A tryptophan on one strand of the target, a nuclear transport factor 2 family protein from Flavobacterium, lay ringed by side chains of the starting nanobody, with a pair of glutamates just before it along the chain. All structures and binding outcomes described here were computed, and none was measured.

Target sequence: MQKTITFLILFFFNFGFCQTEKEIKNTLEKLSKEYLTEMYMNRKYEKGSDMWDNTMLIEIQSFYNKTGQGNLSGSVLIDKIKVDVNKYFNQLTSFKVDKILSSEIEYWDEKTICHVFIQYSESLKHKSETIKTMLTFIPSKDKKTWTIQDWKIKDILDKVNRNLY

Starting nanobody, numbered sequentially along its chain: QVQLQESGGGLVQPGGSLRLSCAASGLTSSYNDMSWYRQAPGKERELVATTSSSPLFIQYADSVKGRFTISRDNAKNTVSLQMNSLKPEDTAVYYCNLREFEDGESKNYWGQGTQVTVSS

Co-folded model of the target and the binder:
């Protein structure tokens, strides 16, 4: 199929029903706010951590190993990530998801992915910052759900490892 | 400031091989797509091969599948294009492109190009 025709048909087949590019963006932008709110404002990690993409987990596993924090896997790895993320957010006096800045769909031979760009604000004792982050949504292996690469987690883990929080 | 440095172009006979390389510096984000484009005289610039940093995806133009191989080294922010079984129609200026996601936007950066000439 042609790329243009494939574009329309691909959205029909990605999740077992017809979705336009706009419908996918709207869904994932809403999910981004919910994810960030639950994970970081409410510090409730259950739904969000279940969505984490395996590639992200493998990269964090490698990061922990290379920085001498252990060769972790499975639930131990996930729990360690949650602990370290929580260490960072325990230092904040406030956190707020400000707005969705934009989203962008990329097409690869086997997968359609969506990047969602978000602005959030956080305050430490003596300063407040407005920060931008990205969530990358990747179809699950069976293409029935979306998984998440949360790029803020990678930044947080580097700061926690360096005691820069 | 992002800078791209390309190398590896040159003159080769049909059926020969060349390896292009592009090194990126000045990146502010670990997520990026690195790509090779080419432009022959009188034609529009066209995608040849592209790869993402994480997850690692790869895509080729149909005209080069099976002959060209893109690879990247994320530690060095370097992408390479191994070009085998070269044909005269592969003659073009080859450009490295980096698309970086920074400050809530995607931004595109281009190298200056390297000439590949396939002729007897």
């Amino acid at each position: 199929m042609q790329k243009t025709i494939t574009f329309l048909i691909l959205f029909f087949f990605n999740f077992g029903f017809c979705q336009t590019e706009k419908e996918i963006k709207n869904t994932l932008e809403k999910l981004s706010k919910e994810y960030l709110t639950e994970m970081y404002m409410n510090r409730k990690y259950e739904k969000g951590s279940d969505m984490w993409d395996n590639t992200m987990l493998i990269e964090i596993q490698s990061f922990y190993n290379k920085t001498g924090q252990g060769n972790l896997s499975g639930s131990v790895l996930i729990d360690k990530i949650k602990v370290d993320v929580n260490k960072y957010f325990n230092q904040l006096t406030s956190f707020k998801v400000d707005k969705i800045l934009s989203s962008e769909i990329e097409y690869w031979d086997e997968k359609t992915i969506c990047h969602v760009f978000i602005q959030y604000s956080e305050s430490l004792k003596h300063k407040s910052e407005t920060i931008k982050t990205m969530l990358t949504f990747i179809p699950s292996k069976d293409k029935k759900t979306w998984t998440i690469q949360d790029w803020k987690i990678k930044d947080i883990l580097d700061k926690v490892n360096r005691n820069l929080y | 400031q992002v800078q791209l440095q390309e190398s590896g172009g040159g003159l080769v006979q049909p059926g020969g091989s060349l390896r292009l390389s592009c090194a990126a510096s000045g990146l502010t984000s670990s997520y990026n797509d690195m790509s090779w484009y080419r432009q022959a005289p009188g034609k529009e610039r066209e995608l040849v091969a592209t790869t993402s940093s994480s997850p690692l995806f790869i895509q080729y133009a149909d005209s080069v599948k099976g002959r060209f191989t893109i690879s990247r080294d994320n530690a060095k922010n370097t992408v390479s294009l191994q070009m085998n079984s070269l044909k005269p129609e592969d003659t073009a200026v080859y450009y490295c492109n980096l698309r970086e996601f920074e400050d809530g936007e995607s931004k595109n950066y281009w190298g200056q190009g390297t000439q590949v000439t396939v002729s007897s």

That tryptophan, W108, met binder D33 from CDR1 and T50, S52, F57 and Q59 from CDR2. The glutamates, target E104 and E106, formed salt bridges with binder R99 in CDR3. Each variant was built from the best design so far, called the parent.

## Variant 1: F101Y

Substituting F to Y at position 101 greatly weakened the predicted interaction. This CDR3 phenylalanine had rested against target H115, F117 and M134, whereas the variant could not be placed reliably. The added hydroxyl may have lacked room or a hydrogen-bond partner.

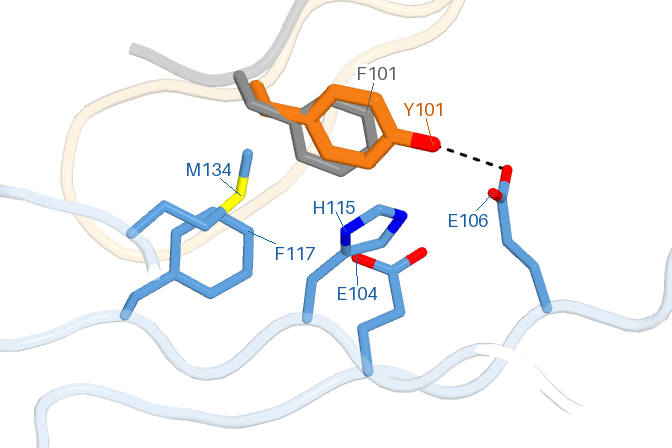
F to Y at position 101, with the old side chain gray, the new one orange, and target E104, E106, H115, F117 and M134 blue. Dashes in these pictures mark polar contacts in a single prediction; the text goes by what most predictions agree on, which may be fewer bonds.

## Variant 2: E105Y

The effect of E to Y at position 105 on predicted binding was favorable. The CDR3 glutamate had only grazed target F117, and the tyrosine only grazed target E104. Elsewhere, binder S30 gained contact with target W151, and binder F101 with target E104 and E106. Removing a negative charge near an acidic strand may have helped. This variant became the parent.

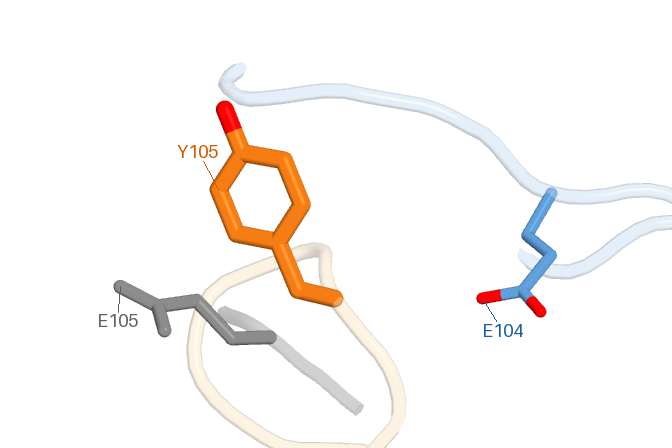
E to Y at position 105, beside target E104.

## Variant 3: P55D and G104W

The variant with P to D at position 55 and G to W at position 104 was predicted to be a far weaker binder than its parent. In CDR2, P55 had leaned on target T55 and I138, while in CDR3 the G104 backbone had hydrogen-bonded to target S102. No dependable arrangement emerged. Either a charge at a nonpolar contact or bulk in the loop could have been responsible.

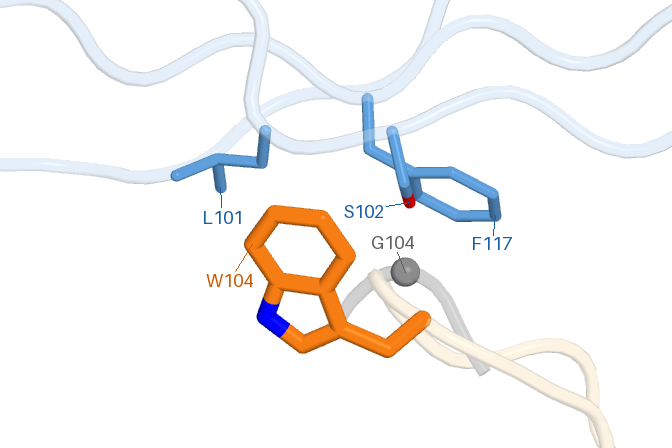
G to W at position 104, laid onto the parent's pose, with target L101, S102 and F117.

## Variant 4: S52G

The thing to know about S to G at position 52 was that it sharply weakened the modelled interaction. The CDR2 serine had sat against target W108, and without it the nanobody's placement was uncertain. Glycine may have both removed that contact and loosened the loop.

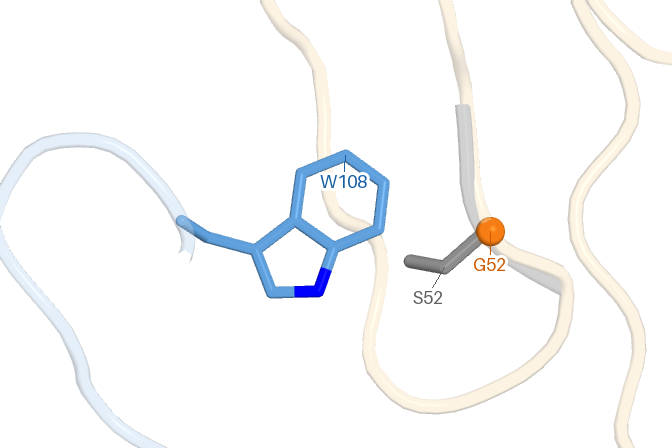
S to G at position 52, laid onto the parent's pose beside target W108.

## Variant 5: T51K

The effect of T to K at position 51 on computed binding was strongly detrimental. This CDR2 threonine had scarcely reached target W108, and the variant yielded no trustworthy complex. So slight a contact did not explain the loss, though a long, charged side chain might have disturbed the neighboring residues.

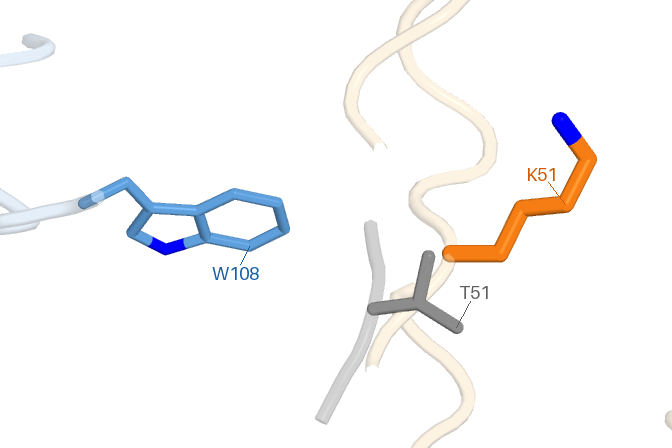
T to K at position 51, with target W108.

## Variant 6: D33N

Built with D to N at position 33, this variant was predicted to bind more strongly than its parent. The CDR1 aspartate had held a negative charge close to target E106. Asparagine hydrogen-bonded to that glutamate and stayed against target W108, probably turning repulsion into attraction with little change in size.

Binder D103 also gained contact with target L101 and F117. The salt bridge from binder R99 to target E106 disappeared, as did the hydrogen bond from binder S106 to target E104. N33 was carried forward alongside Y105.

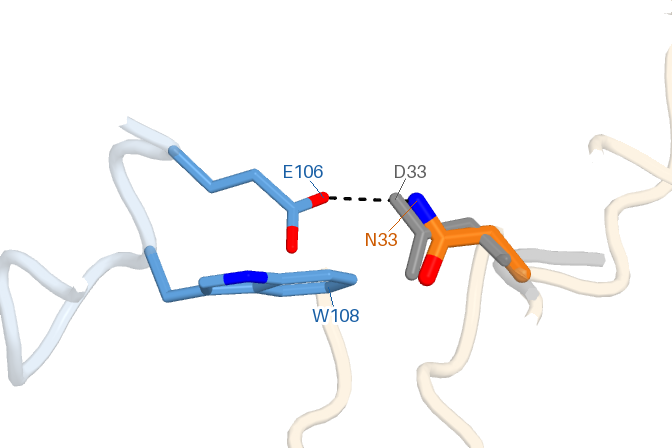
D to N at position 33, with target E106 and W108.

## Variant 7: Q59L and D103S

Together, Q to L at position 59 and D to S at position 103 greatly weakened the predicted interaction. Binder Q59 had touched target W108 and D109, hydrogen-bonding to the latter's backbone. Binder D103, in CDR3, had met target L101 and F117 and hydrogen-bonded to target S102. The variant's position could not be established. Leucine's side chain cannot hydrogen-bond and serine has less reach than aspartate, but neither substitution was tested alone.

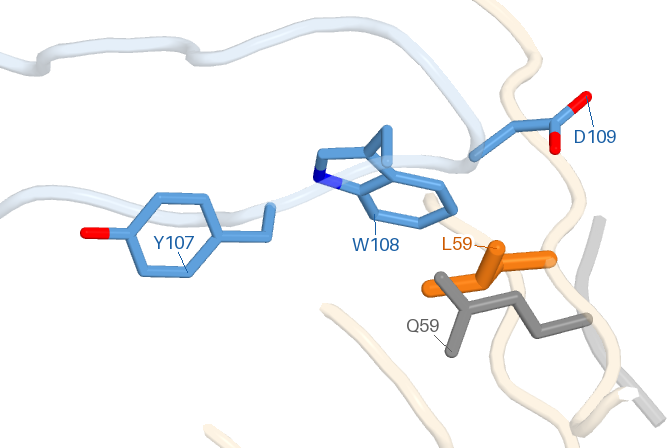
Q to L at position 59, with target Y107, W108 and D109.

## Variant 8: F57I

The effect of F to I at position 57 on modelled binding was severely detrimental. The CDR2 phenylalanine had spanned target W108, K111 and I113, whereas isoleucine reached only W108. Binder D103 lost contact with target L101 and F117, although binder S106 regained its hydrogen bond to target E104. A broad, flat ring apparently covered this patch better than a shorter, branched side chain.

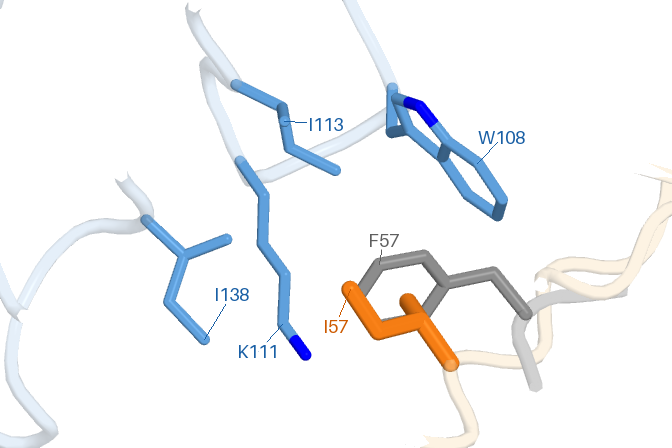
F to I at position 57, with target W108, K111, I113 and I138.

## Variant 9: S52P

The variant carrying S to P at position 52 was computed to be much the weaker binder. Where serine had lain against target W108, proline gave no credible bound structure. Its ring may have forced an unsuitable backbone shape on CDR2. Taken with glycine, this suggested that neither added freedom nor added rigidity suited the position.

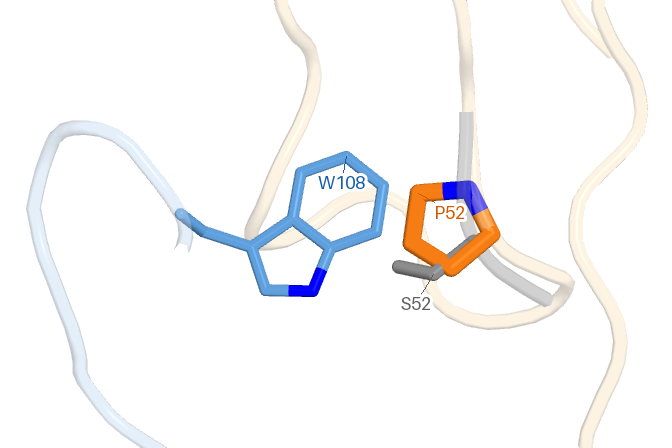
S to P at position 52, laid onto the parent's pose beside target W108.

## Variant 10: E102S

Substituting E to S at position 102 left the predicted interaction essentially alone. Both side chains at this CDR3 position merely brushed target F117. Binder F101 gained contact with target M134, and binder S106 hydrogen-bonded to target E104. Meanwhile, binder Y31 lost its packing against target E106, and binder D103 lost contact with target L101 and F117. These shifts may have cancelled out, and the parent was retained.

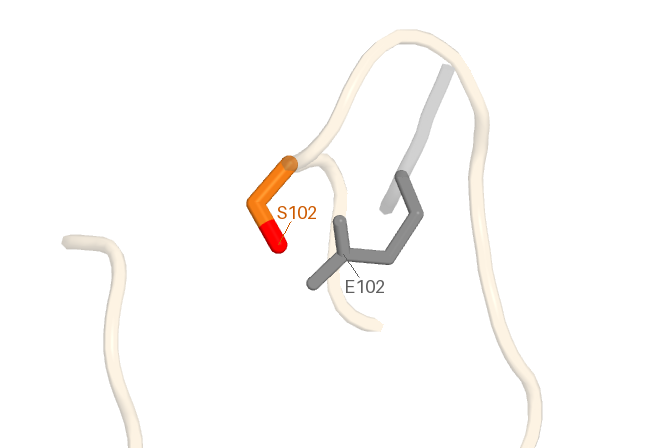
E to S at position 102, with no target residue close enough to be drawn.

## Variant 11: S52R

The effect of S to R at position 52 on predicted binding was strongly detrimental. Arginine kept serine's contact with target W108 and reached further across the target, touching I113, forming a salt bridge with E106 and hydrogen-bonding to Q149. However, binder Y31 lost its hydrogen bond and packing with target E106, and binder S30 lost contact with target W151. The new contacts apparently came at CDR1's expense. Serine seemed to offer a fit that glycine, proline and arginine all lacked.

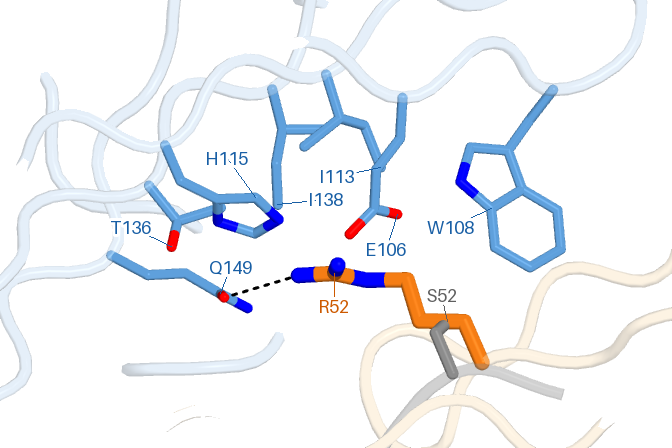
S to R at position 52, among target residues including E106, W108, I113 and Q149.

## Variant 12: G104P and S106N

The variant combining G to P at position 104 with S to N at position 106 was predicted to be a stronger binder than its parent. Within CDR3, proline gave up glycine's backbone hydrogen bond to target S102 and made no lasting target contact. Asparagine hydrogen-bonded to target E104, which serine had only skimmed. Longer reach, a stiffer loop or both could have helped. The pair was carried forward in the new parent.

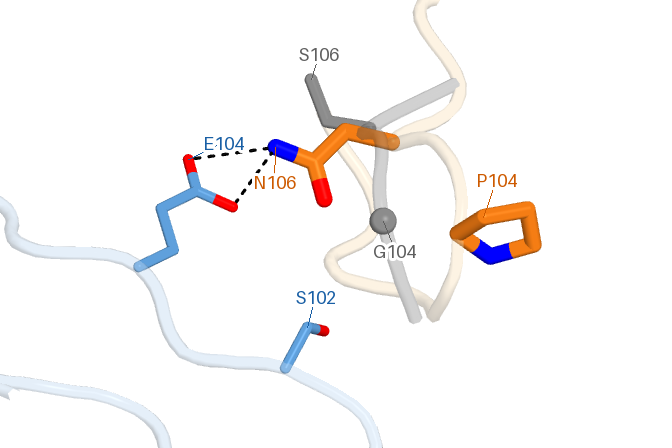
G to P at position 104 and S to N at position 106, with target S102 and E104.

## Variant 13: F101M

The thing to know about F to M at position 101 was that it greatly weakened the computed interaction. Methionine kept the contacts with target E106 and H115 but not E104. In CDR2, S54 lost its hydrogen bond to target Q149, and P55 lost contact with target T55. Since tyrosine had also fared badly, the position seemed to call for phenylalanine's particular shape.

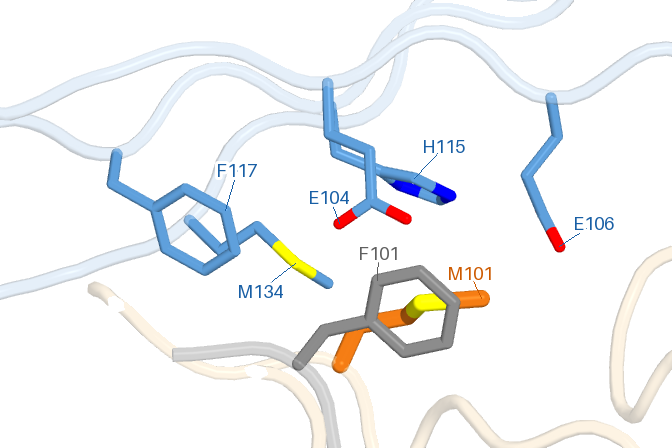
F to M at position 101, with target E104, E106, H115, F117 and M134.

## Variant 14: S30R

The effect of S to R at position 30 on modelled binding was about neutral. In CDR1, arginine preserved the contact with target W151 and added a salt bridge to target D155. The backbone of binder D103 also gained a hydrogen bond to target K132. The cost of ordering and desolvating arginine may have offset these gains, and the substitution was not kept.

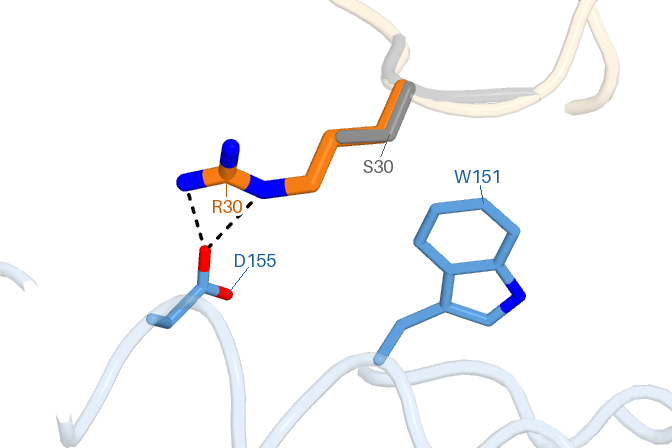
S to R at position 30, with target W151 and D155.

## Variant 15: S30H and I58R

With S to H at position 30 and I to R at position 58, the variant was predicted to bind far more weakly than its parent. Binder S30 had rested on target W151, while I58 in CDR2 had made only glancing contact with target W108 and D109. No reliable placement was found. Position 30 had tolerated arginine, which cast some suspicion on position 58, but histidine could also have been the cause.

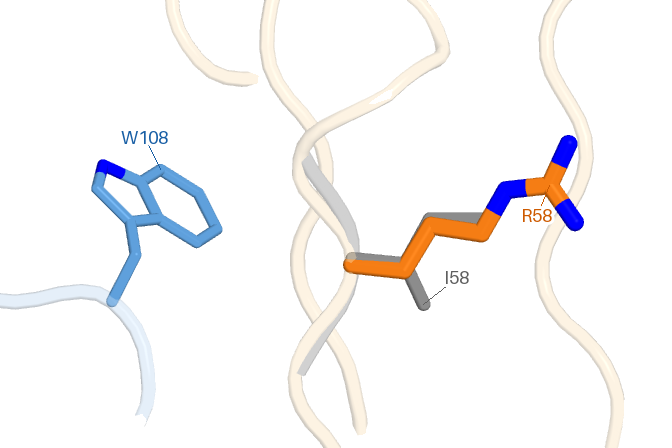
I to R at position 58, laid onto the parent's pose beside target W108.

## The resulting design

The best design was variant 12, carrying D to N at position 33, G to P at position 104, E to Y at position 105 and S to N at position 106. Its predicted binding was far better than the starting nanobody's, and its interface was modelled with confidence.

Final sequence: QVQLQESGGGLVQPGGSLRLSCAASGLTSSYNNMSWYRQAPGKERELVATTSSSPLFIQYADSVKGRFTISRDNAKNTVSLQMNSLKPEDTAVYYCNLREFEDPYNKNYWGQGTQVTVSS

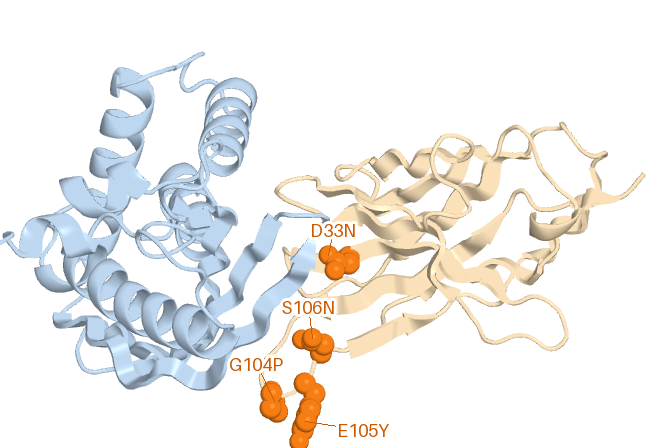
The whole final complex, with the target pale blue, the binder pale orange and side chains that differ from the start as orange spheres.

Around target W108, the predictions favored the original CDR2, with a small serine at binder position 52 and a broad phenylalanine at 57. Binder Q59 bonded to the target's backbone and P55 supplied nonpolar contact, although neither was tested alone. Beside target H115, phenylalanine was preferred at binder position 101, accompanied by the unchanged Y31.

Along the target's acidic strand, the predictions favored less negative charge and neutral hydrogen-bond donors. The clearest case was binder N33 facing target E106. Tyrosine was preferred to glutamate at binder position 105, and binder N106, introduced together with P104, joined R99 in engaging target E104.

The predictions argued against an acid at binder position 33, lysine at 51, glycine, proline or a bulky arginine at 52, and even seemingly conservative replacements of the phenylalanines at 57 and 101. An added salt bridge was not enough to improve predicted binding, so new contacts were best judged alongside those they displaced.